The binder covers a mostly β-strand surface of a single-stranded DNA-binding protein from Bacillaceae, along with the loops that connect those strands. This surface mixes aromatic and aliphatic side chains with charged ones, several of them arginines. All structures and outcomes here come from a computer model, so treat them as plausible predictions that no experiment has checked.

Target sequence: MGDINRCIVSGRLVKNPTLYYIERNNEQVAVCQFSIASDRGHRKNPNYIDIVVWREYGESCANHLVAGQEVTVDGKIVTRFRIDNGKNIKITELHAEEVKFGQKPKNESK

Starting binder: DRYKEALRNFFEEALAYVRAILRNPRKIKIITRAFRSLGVDEKDLIKFLKEVRGLLKNAINSIDDDDDVARKNRYHLYKDVKKLLKQFKEALSQ

Predicted structure:
Amino acid sequence: MGDINRCIVSGRLVKNPTLYYIERNNEQVAVCQFSIASDRGHRKNPNYIDIVVWREYGESCANHLVAGQEVTVDGKIVTRFRIDNGKNIKITELHAEEVKFGQKPKNESK
Amino acid sequence: DRYKEALRNFFEEALAYVRAILRNPRKIKIITRAFRSLGVDEKDLIKFLKEVRGLLKNAINSIDDDDDVARKNRYHLYKDVKKLLKQFKEALSQ
Repeated sequence: MGDINRCIVSGRLVKNPTLYYIERNNEQVAVCQFSIASDRGHRKNPNYIDIVVWREYGESCANHLVAGQEVTVDGKIVTRFRIDNGKNIKITELHAEEVKFGQKPKNESK
Repeated sequence: DRYKEALRNFFEEALAYVRAILRNPRKIKIITRAFRSLGVDEKDLIKFLKEVRGLLKNAINSIDDDDDVARKNRYHLYKDVKKLLKQFKEALSQ
């Protein structure tokens, strides 16, 4: 049995999601990635949180979510390393178990 | 199966390559020179290579783990290490 790992956050998508596929044997697994800006309040800079959504649910997220849209994400924190320019960089991602789609952005007048 | 075996072979070859560099002070100096513009000295490179060694060992030991997280981690590690080894081979070939 592992340690407790649960994270629930809300925010707005920074950009449209990115969708890519990981191949394993004769199976392709969809991976949807996007970042949210999670408001800290009182005119502070937001917390930027990287989100991963797997498989068909990930495809649905990638096809329907847009930049600026509100979401609430419930999932688990997962870390990995990226190797870049002779450095190992720790990447922290929230792997979603549930994504609640919220209000889409509107074009407001100037 | 064949994809998993090919990936295991790649990680094992990469691990052997990284170990060989770590045992060879001359290769360390050559690679450090190639990475000098990025602010990487010999101490930094050795630390970096030991960390890569650990990532490769973990990937090999978990090769049969079919969890989505494990698969994604191996996918990214493969791409990163492939690029890294190409850079090392270029530096060492002069």

The binder is a 94-residue helical miniprotein. Its helix 4 lies across target Y20, W54 and R80, helices 2 and 3 meet the hairpin from F81 to N88, and helix 1 sits near R24. Each variant is compared with the baseline, the best design up to that point.

## Variant 1: K72→Y

Predicted affinity rises with K72→Y, which becomes the baseline. The helix 4 lysine forms a salt bridge with target E93 but also sits near the positive R80. Tyrosine keeps the contacts with target V31, V52 and W54, adds packing against R80, E93 and H95, and hydrogen bonds to Q33 and E93. A neutral ring with a polar tip probably suits this mixed pocket better than a charge does.

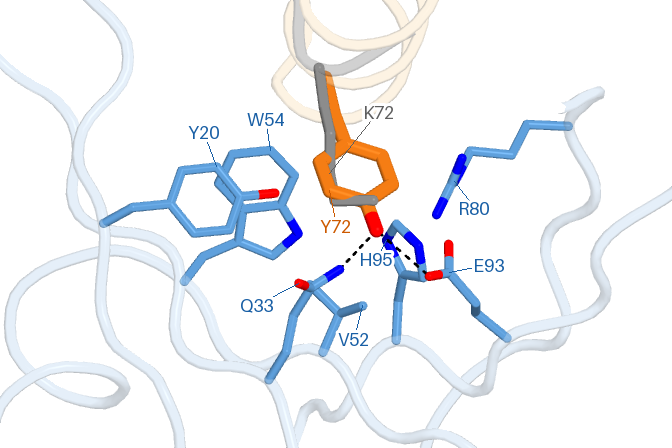
K72→Y among target Q33, W54, R80, E93 and H95, with the old side chain gray, the new one orange and target residues blue. Only one of the repeated predictions is pictured each time, with dashes for its possible hydrogen bonds; only those that persist from model to model count as bonds in the text.

## Variant 2: V52→A

Trimming the binder's helix 3 with V52→A makes predicted affinity fall. Valine rests against target I83, whereas alanine only grazes N88. The likely cost is lost hydrophobic cover for I83, and valine stays.

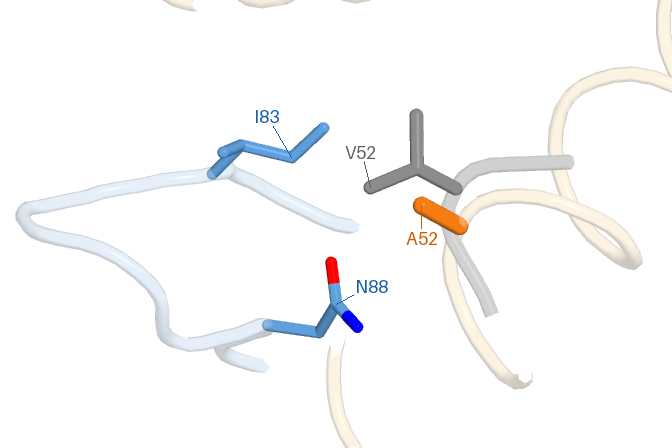
V52→A beside target I83 and N88.

## Variant 3: Y3→I + F35→I

With Y3→I + F35→I, predicted affinity falls and the baseline stands. In helix 1, position 3 shifts its contact from target E23 to R24. In helix 2, phenylalanine lies against target G86, while isoleucine makes no lasting contact. Either lost ring could be responsible.

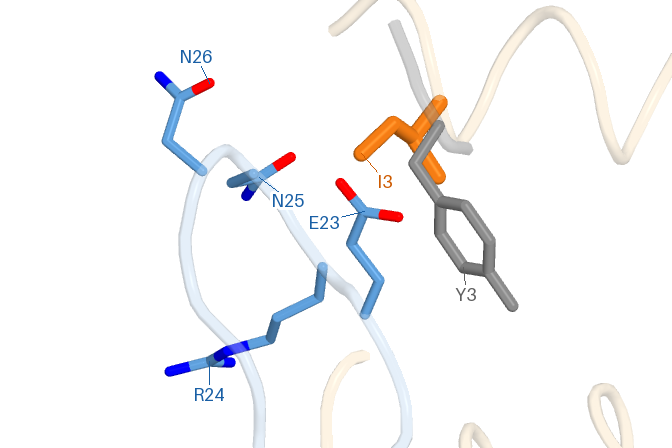
Y3→I near target E23, R24, N25 and N26.

## Variant 4: N73→R

N73→R brings a rise in predicted affinity and is carried forward. The helix 4 asparagine only brushes target T79 and R80, but arginine hydrogen bonds to the T79 backbone, so its longer reach is a plausible explanation. Nearby, binder R71 also picks up a salt bridge with target E27.

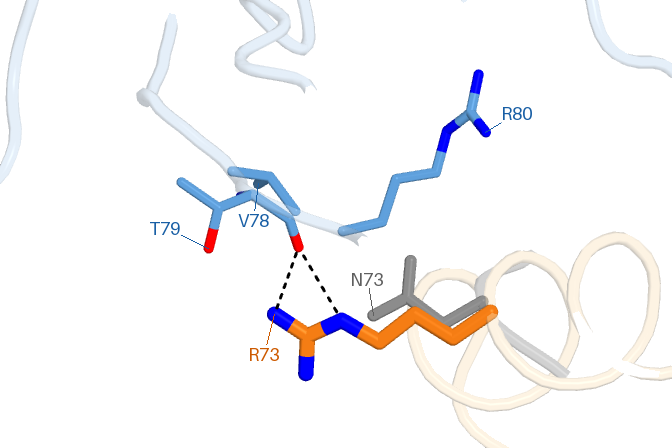
N73→R alongside target V78, T79 and R80.

## Variant 5: K4→R + V81→I

Predicted affinity holds about level with K4→R + V81→I, so neither swap is kept. Arginine leaves a positive charge near target R24, just as lysine does. Isoleucine in helix 4 firms up a marginal contact with target I83, while the bridge from binder R71 to target E27 disappears.

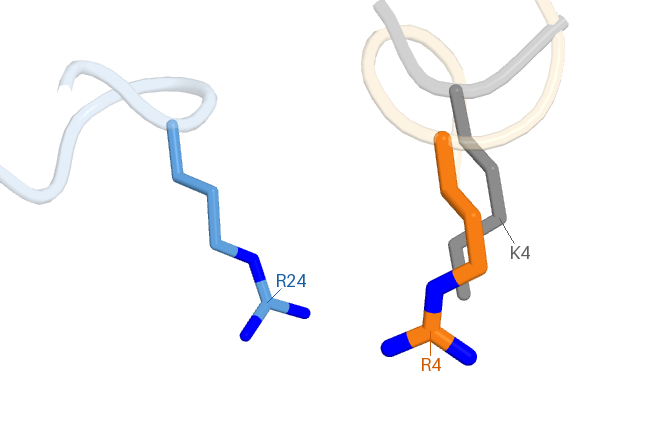
K4→R next to target R24.

## Variant 6: K4→M

K4→M also leaves predicted affinity essentially unchanged. Methionine removes the like charge near target R24 but finds no stable contact of its own. Any repulsion from this lysine appears to be minor, and K4 remains.

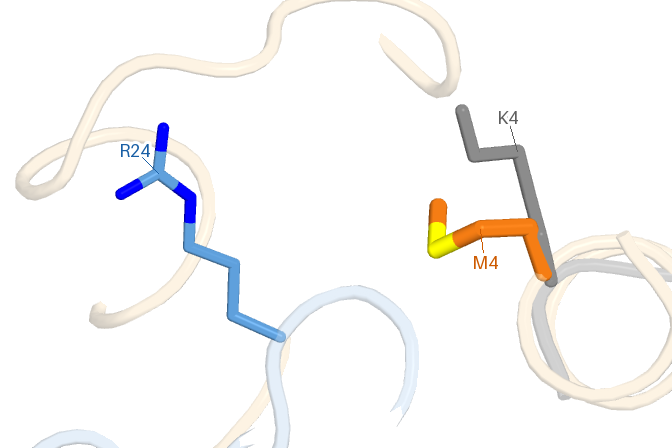
K4→M next to target R24.

## Variant 7: F48→Y + E51→I

Predicted affinity falls sharply for F48→Y + E51→I, and the pair is discarded. Both sit in helix 3. Tyrosine keeps phenylalanine's contacts with target I83, G86 and K87 and adds N88, while isoleucine touches N88 as glutamate does. The contacts do not explain such a large loss. A poorly accommodated hydroxyl or the missing carboxylate might.

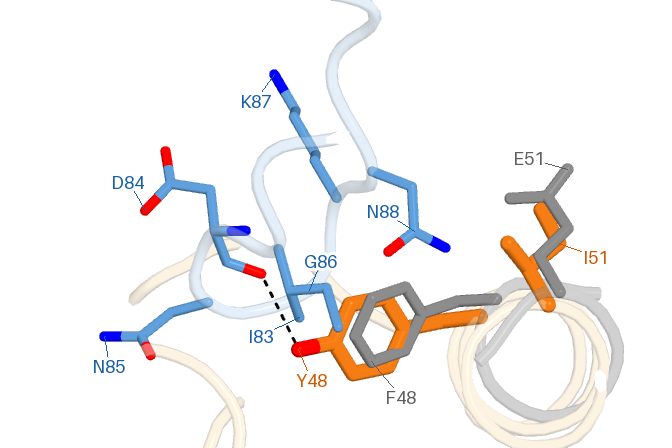
F48→Y + E51→I along the target segment from I83 to N88.

## Variant 8: D80→W

D80→W sends predicted affinity steeply down. The helix 4 aspartate sits against target I83 and hydrogen bonds to its backbone, whereas the model cannot place the tryptophan variant reliably. An indole cannot accept a hydrogen bond as a carboxylate does, and it may be too bulky here. Aspartate stays.

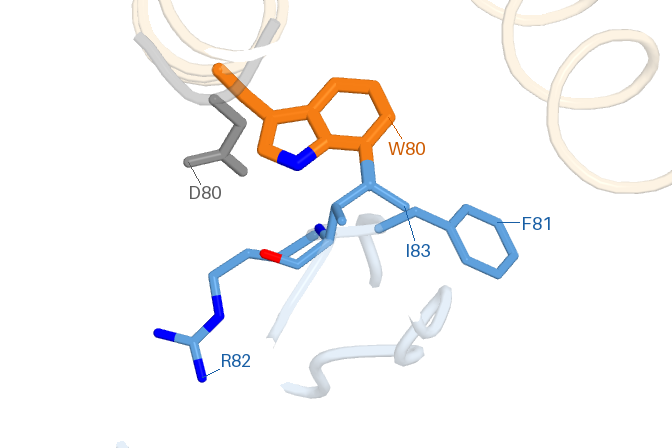
D80→W near target F81, R82 and I83.

## Variant 9: Y3→E + R73→N

Combining Y3→E + R73→N produces a large fall in predicted affinity and is not adopted. Glutamate keeps tyrosine's contact with target R24 and hydrogen bonds to the N25 backbone, but brings a negative charge close to E23. Asparagine gives up the bond to the target T79 backbone. Variant 4 suggests that this reversal accounts for some of the loss.

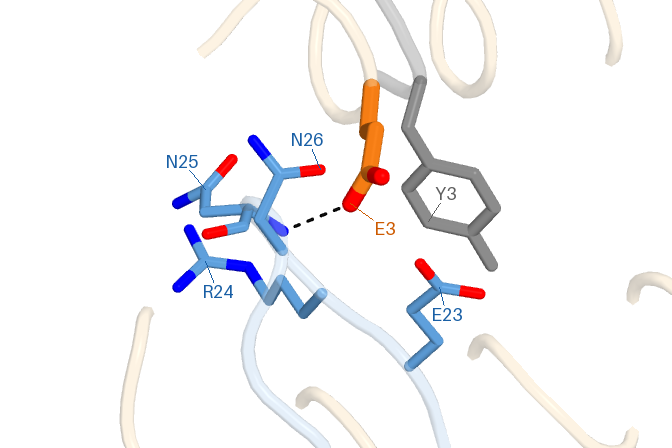
Y3→E near target E23, R24, N25 and N26.

## Variant 10: Y3→Q + Y75→R

For Y3→Q + Y75→R, predicted affinity falls a long way, so both tyrosines remain. Glutamine only skims target E23, R24 and N25, where tyrosine leans on R24. In helix 4, arginine still meets target Y20 and I22, but a flexible, charged side chain may cover that hydrophobic patch less well than a ring. The two effects cannot be separated.

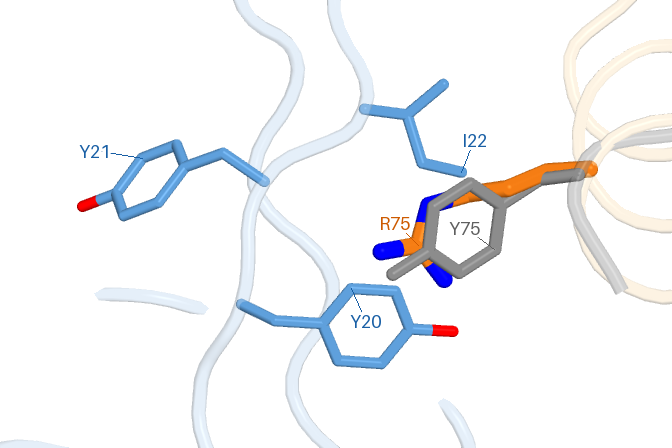
Y75→R against target Y20, Y21 and I22.

## Variant 11: D1→Q + L55→W

D1→Q + L55→W lowers predicted affinity, leaving the baseline in place. The N-terminal aspartate has a salt bridge to target R24 and a hydrogen bond to N25, and glutamine loses both. In helix 3, tryptophan keeps leucine's contacts with target F81 and I83 and reaches N88, but binder V52 comes away from I83. Lost polar contacts, crowding or both may be at work.

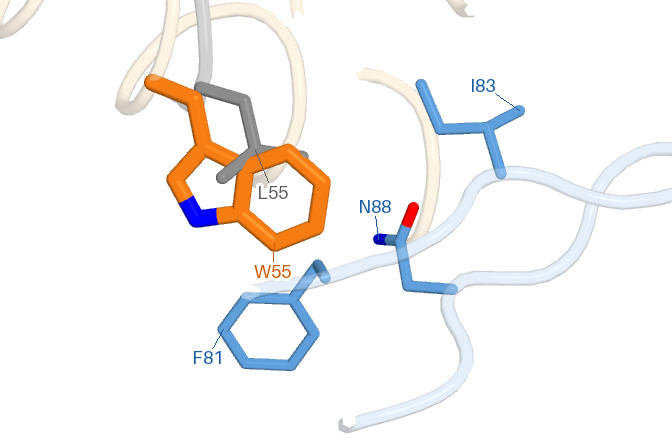
L55→W beside target F81, I83 and N88.

## Variant 12: V52→I + R71→V

Predicted affinity rises with V52→I + R71→V, making this the new baseline. Isoleucine keeps the contact with target I83 and extends to N88. In helix 4, the arginine bridges to target E27 but sits near the positive R24 and R55, while valine nestles against I22 and R24. Binder D68 gains a salt bridge with R24, and binder D66 a backbone hydrogen bond to it. Fuller packing and less repulsion are both plausible, though neither swap is tested alone.

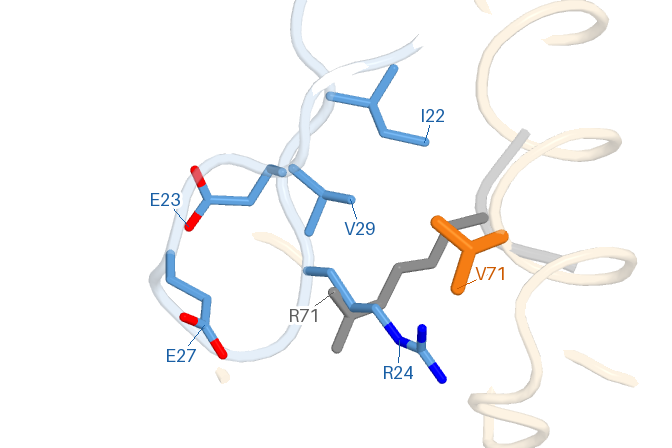
R71→V among target I22, E23, R24, E27 and V29.

## Variant 13: D68→E

D68→E makes no real difference to predicted affinity, and aspartate is retained. Both helix 4 acids touch target W54 and form a salt bridge with R55. Glutamate trades the bridge to R24 for a packing contact, so this basic patch seems to tolerate either length.

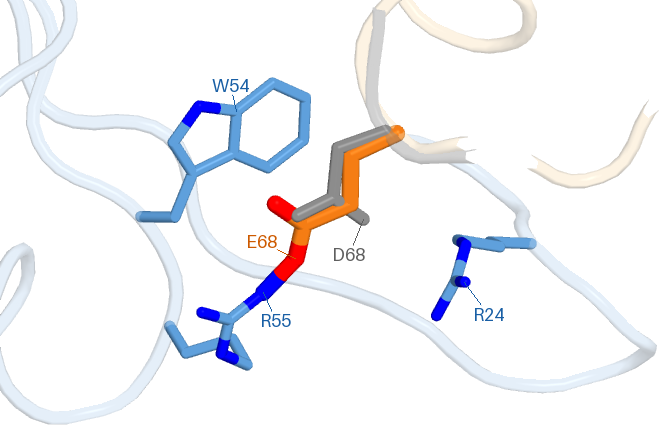
D68→E with target R24, W54 and R55.

## Variant 14: E51→K + L55→V

A steep fall in predicted affinity follows E51→K + L55→V, and neither is kept. Lysine still touches target N88 but loses glutamate's hydrogen bond to it. Valine appears too short to keep leucine's contact with target F81. Either change could weaken the hold of helix 3 on the hairpin.

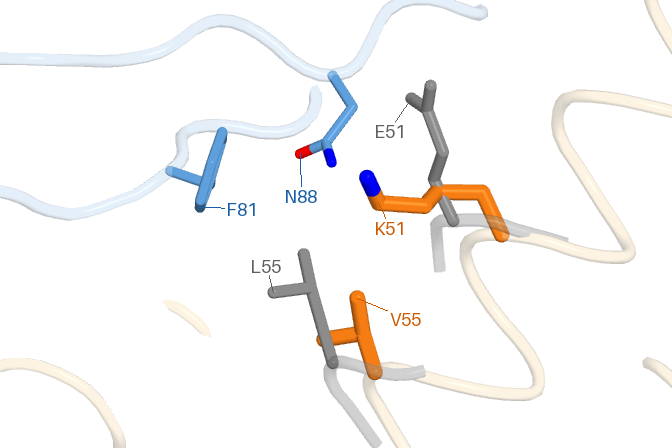
E51→K + L55→V facing target F81 and N88.

## Variant 15: D66→E

Predicted affinity barely moves with D66→E, so the baseline is unchanged. This binder loop residue makes a backbone hydrogen bond with target R24 either way, which probably explains why side-chain length matters so little.

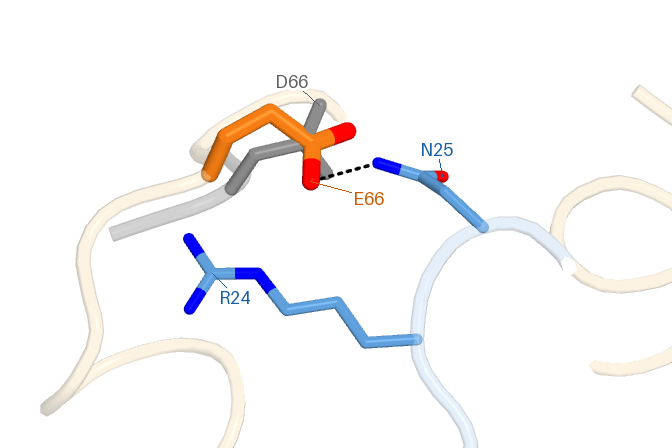
D66→E near target R24 and N25.

## Variant 16: I52→M

I52→M causes predicted affinity to fall, and isoleucine stays. It fits against target I83 and N88, while methionine makes only glancing contact with them. Taken with the alanine result, this suggests a preference for a compact, β-branched side chain.

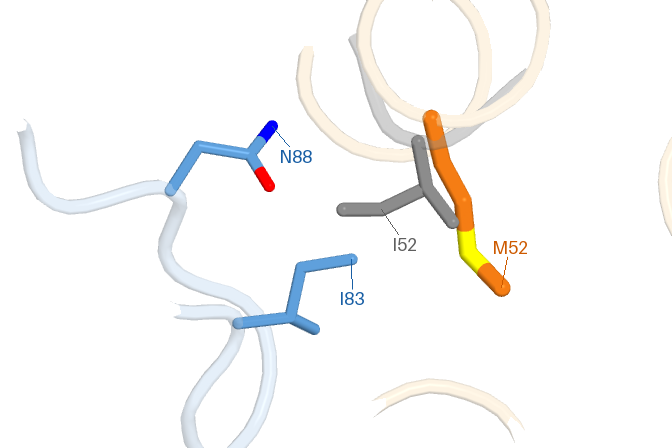
I52→M beside target I83 and N88.

## Variant 17: D1→N + F35→W

With D1→N + F35→W, predicted affinity rises, and both swaps join the baseline. The aspartate by now only grazes target N26, whereas asparagine hydrogen bonds to N25. Tryptophan keeps phenylalanine's contact with target G86 but loses N85. The new bond may help, as may a broader ring over the glycine, but the pair does not reveal which matters.

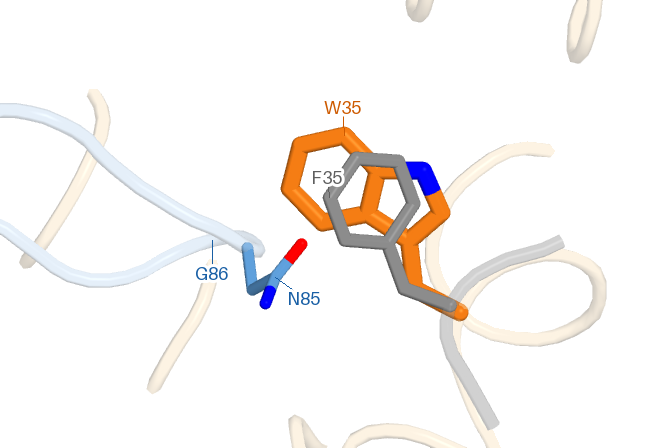
F35→W by target N85 and G86.

## Variant 18: L56→I + Q87→M

L56→I + Q87→M leaves predicted affinity about where it is, and neither is carried forward. Position 56 in helix 3 has no persistent target contact with either side chain. In helix 4, glutamine has none either, and methionine just brushes target N85. Both positions seem peripheral to the interface.

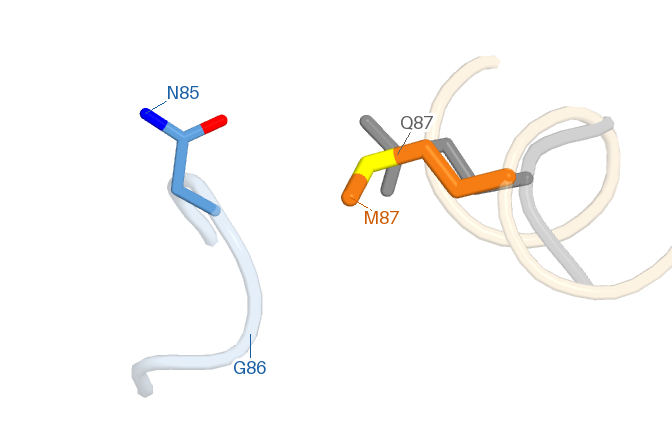
Q87→M near target N85 and G86.

## What the predictions favor

The best design is variant 17, which carries D1→N + F35→W + V52→I + R71→V + K72→Y + N73→R. Its predicted affinity is far above that of the starting binder, and its interface is modelled with confidence.

Final binder: NRYKEALRNFFEEALAYVRAILRNPRKIKIITRAWRSLGVDEKDLIKFLKEIRGLLKNAINSIDDDDDVAVYRRYHLYKDVKKLLKQFKEALSQ

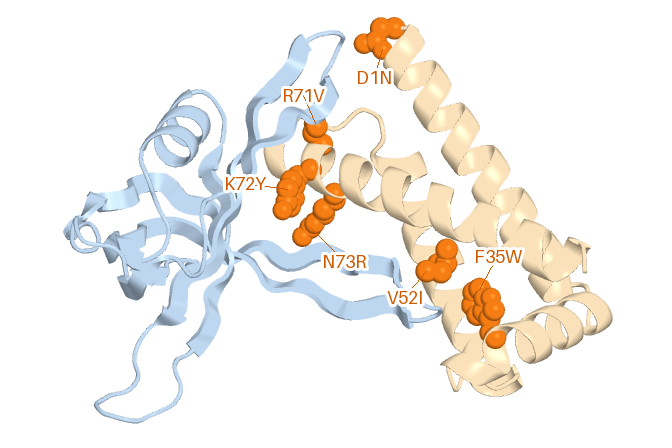
The final complex, with the target pale blue, the binder pale orange and side chains that differ from the start shown as orange spheres.

The clearest preferences, each supported by a single swap, are in binder helix 4. The predictions favor tyrosine at 72 for the pocket around target W54, R80 and E93, arginine at 73 to reach the T79 backbone, and aspartate at 80 against the I83 backbone. Either acid serves at 68, facing target R55. Paired swaps also point to a small neutral residue at 71, beside target R24, and an aromatic at 75, over Y20 and I22.

Against the target's hairpin, the model favors valine or isoleucine at binder position 52 to cover I83. With less certainty, it supports keeping binder F48, E51 and L55 and an aromatic ring at 35. Near the target's E23 to N25 stretch, the best design has N1 and Y3, though neither is tested alone.

The predictions argue against tryptophan at binder position 80, alanine or methionine at 52, and a return to lysine at 72 or asparagine at 73. The swaps tried at 4, 56, 66, 81 and 87 offer little. Overall, this surface seems to suit snug hydrophobic packing, hydrogen bonds to its exposed backbone, and neutral or acidic side chains beside its arginines.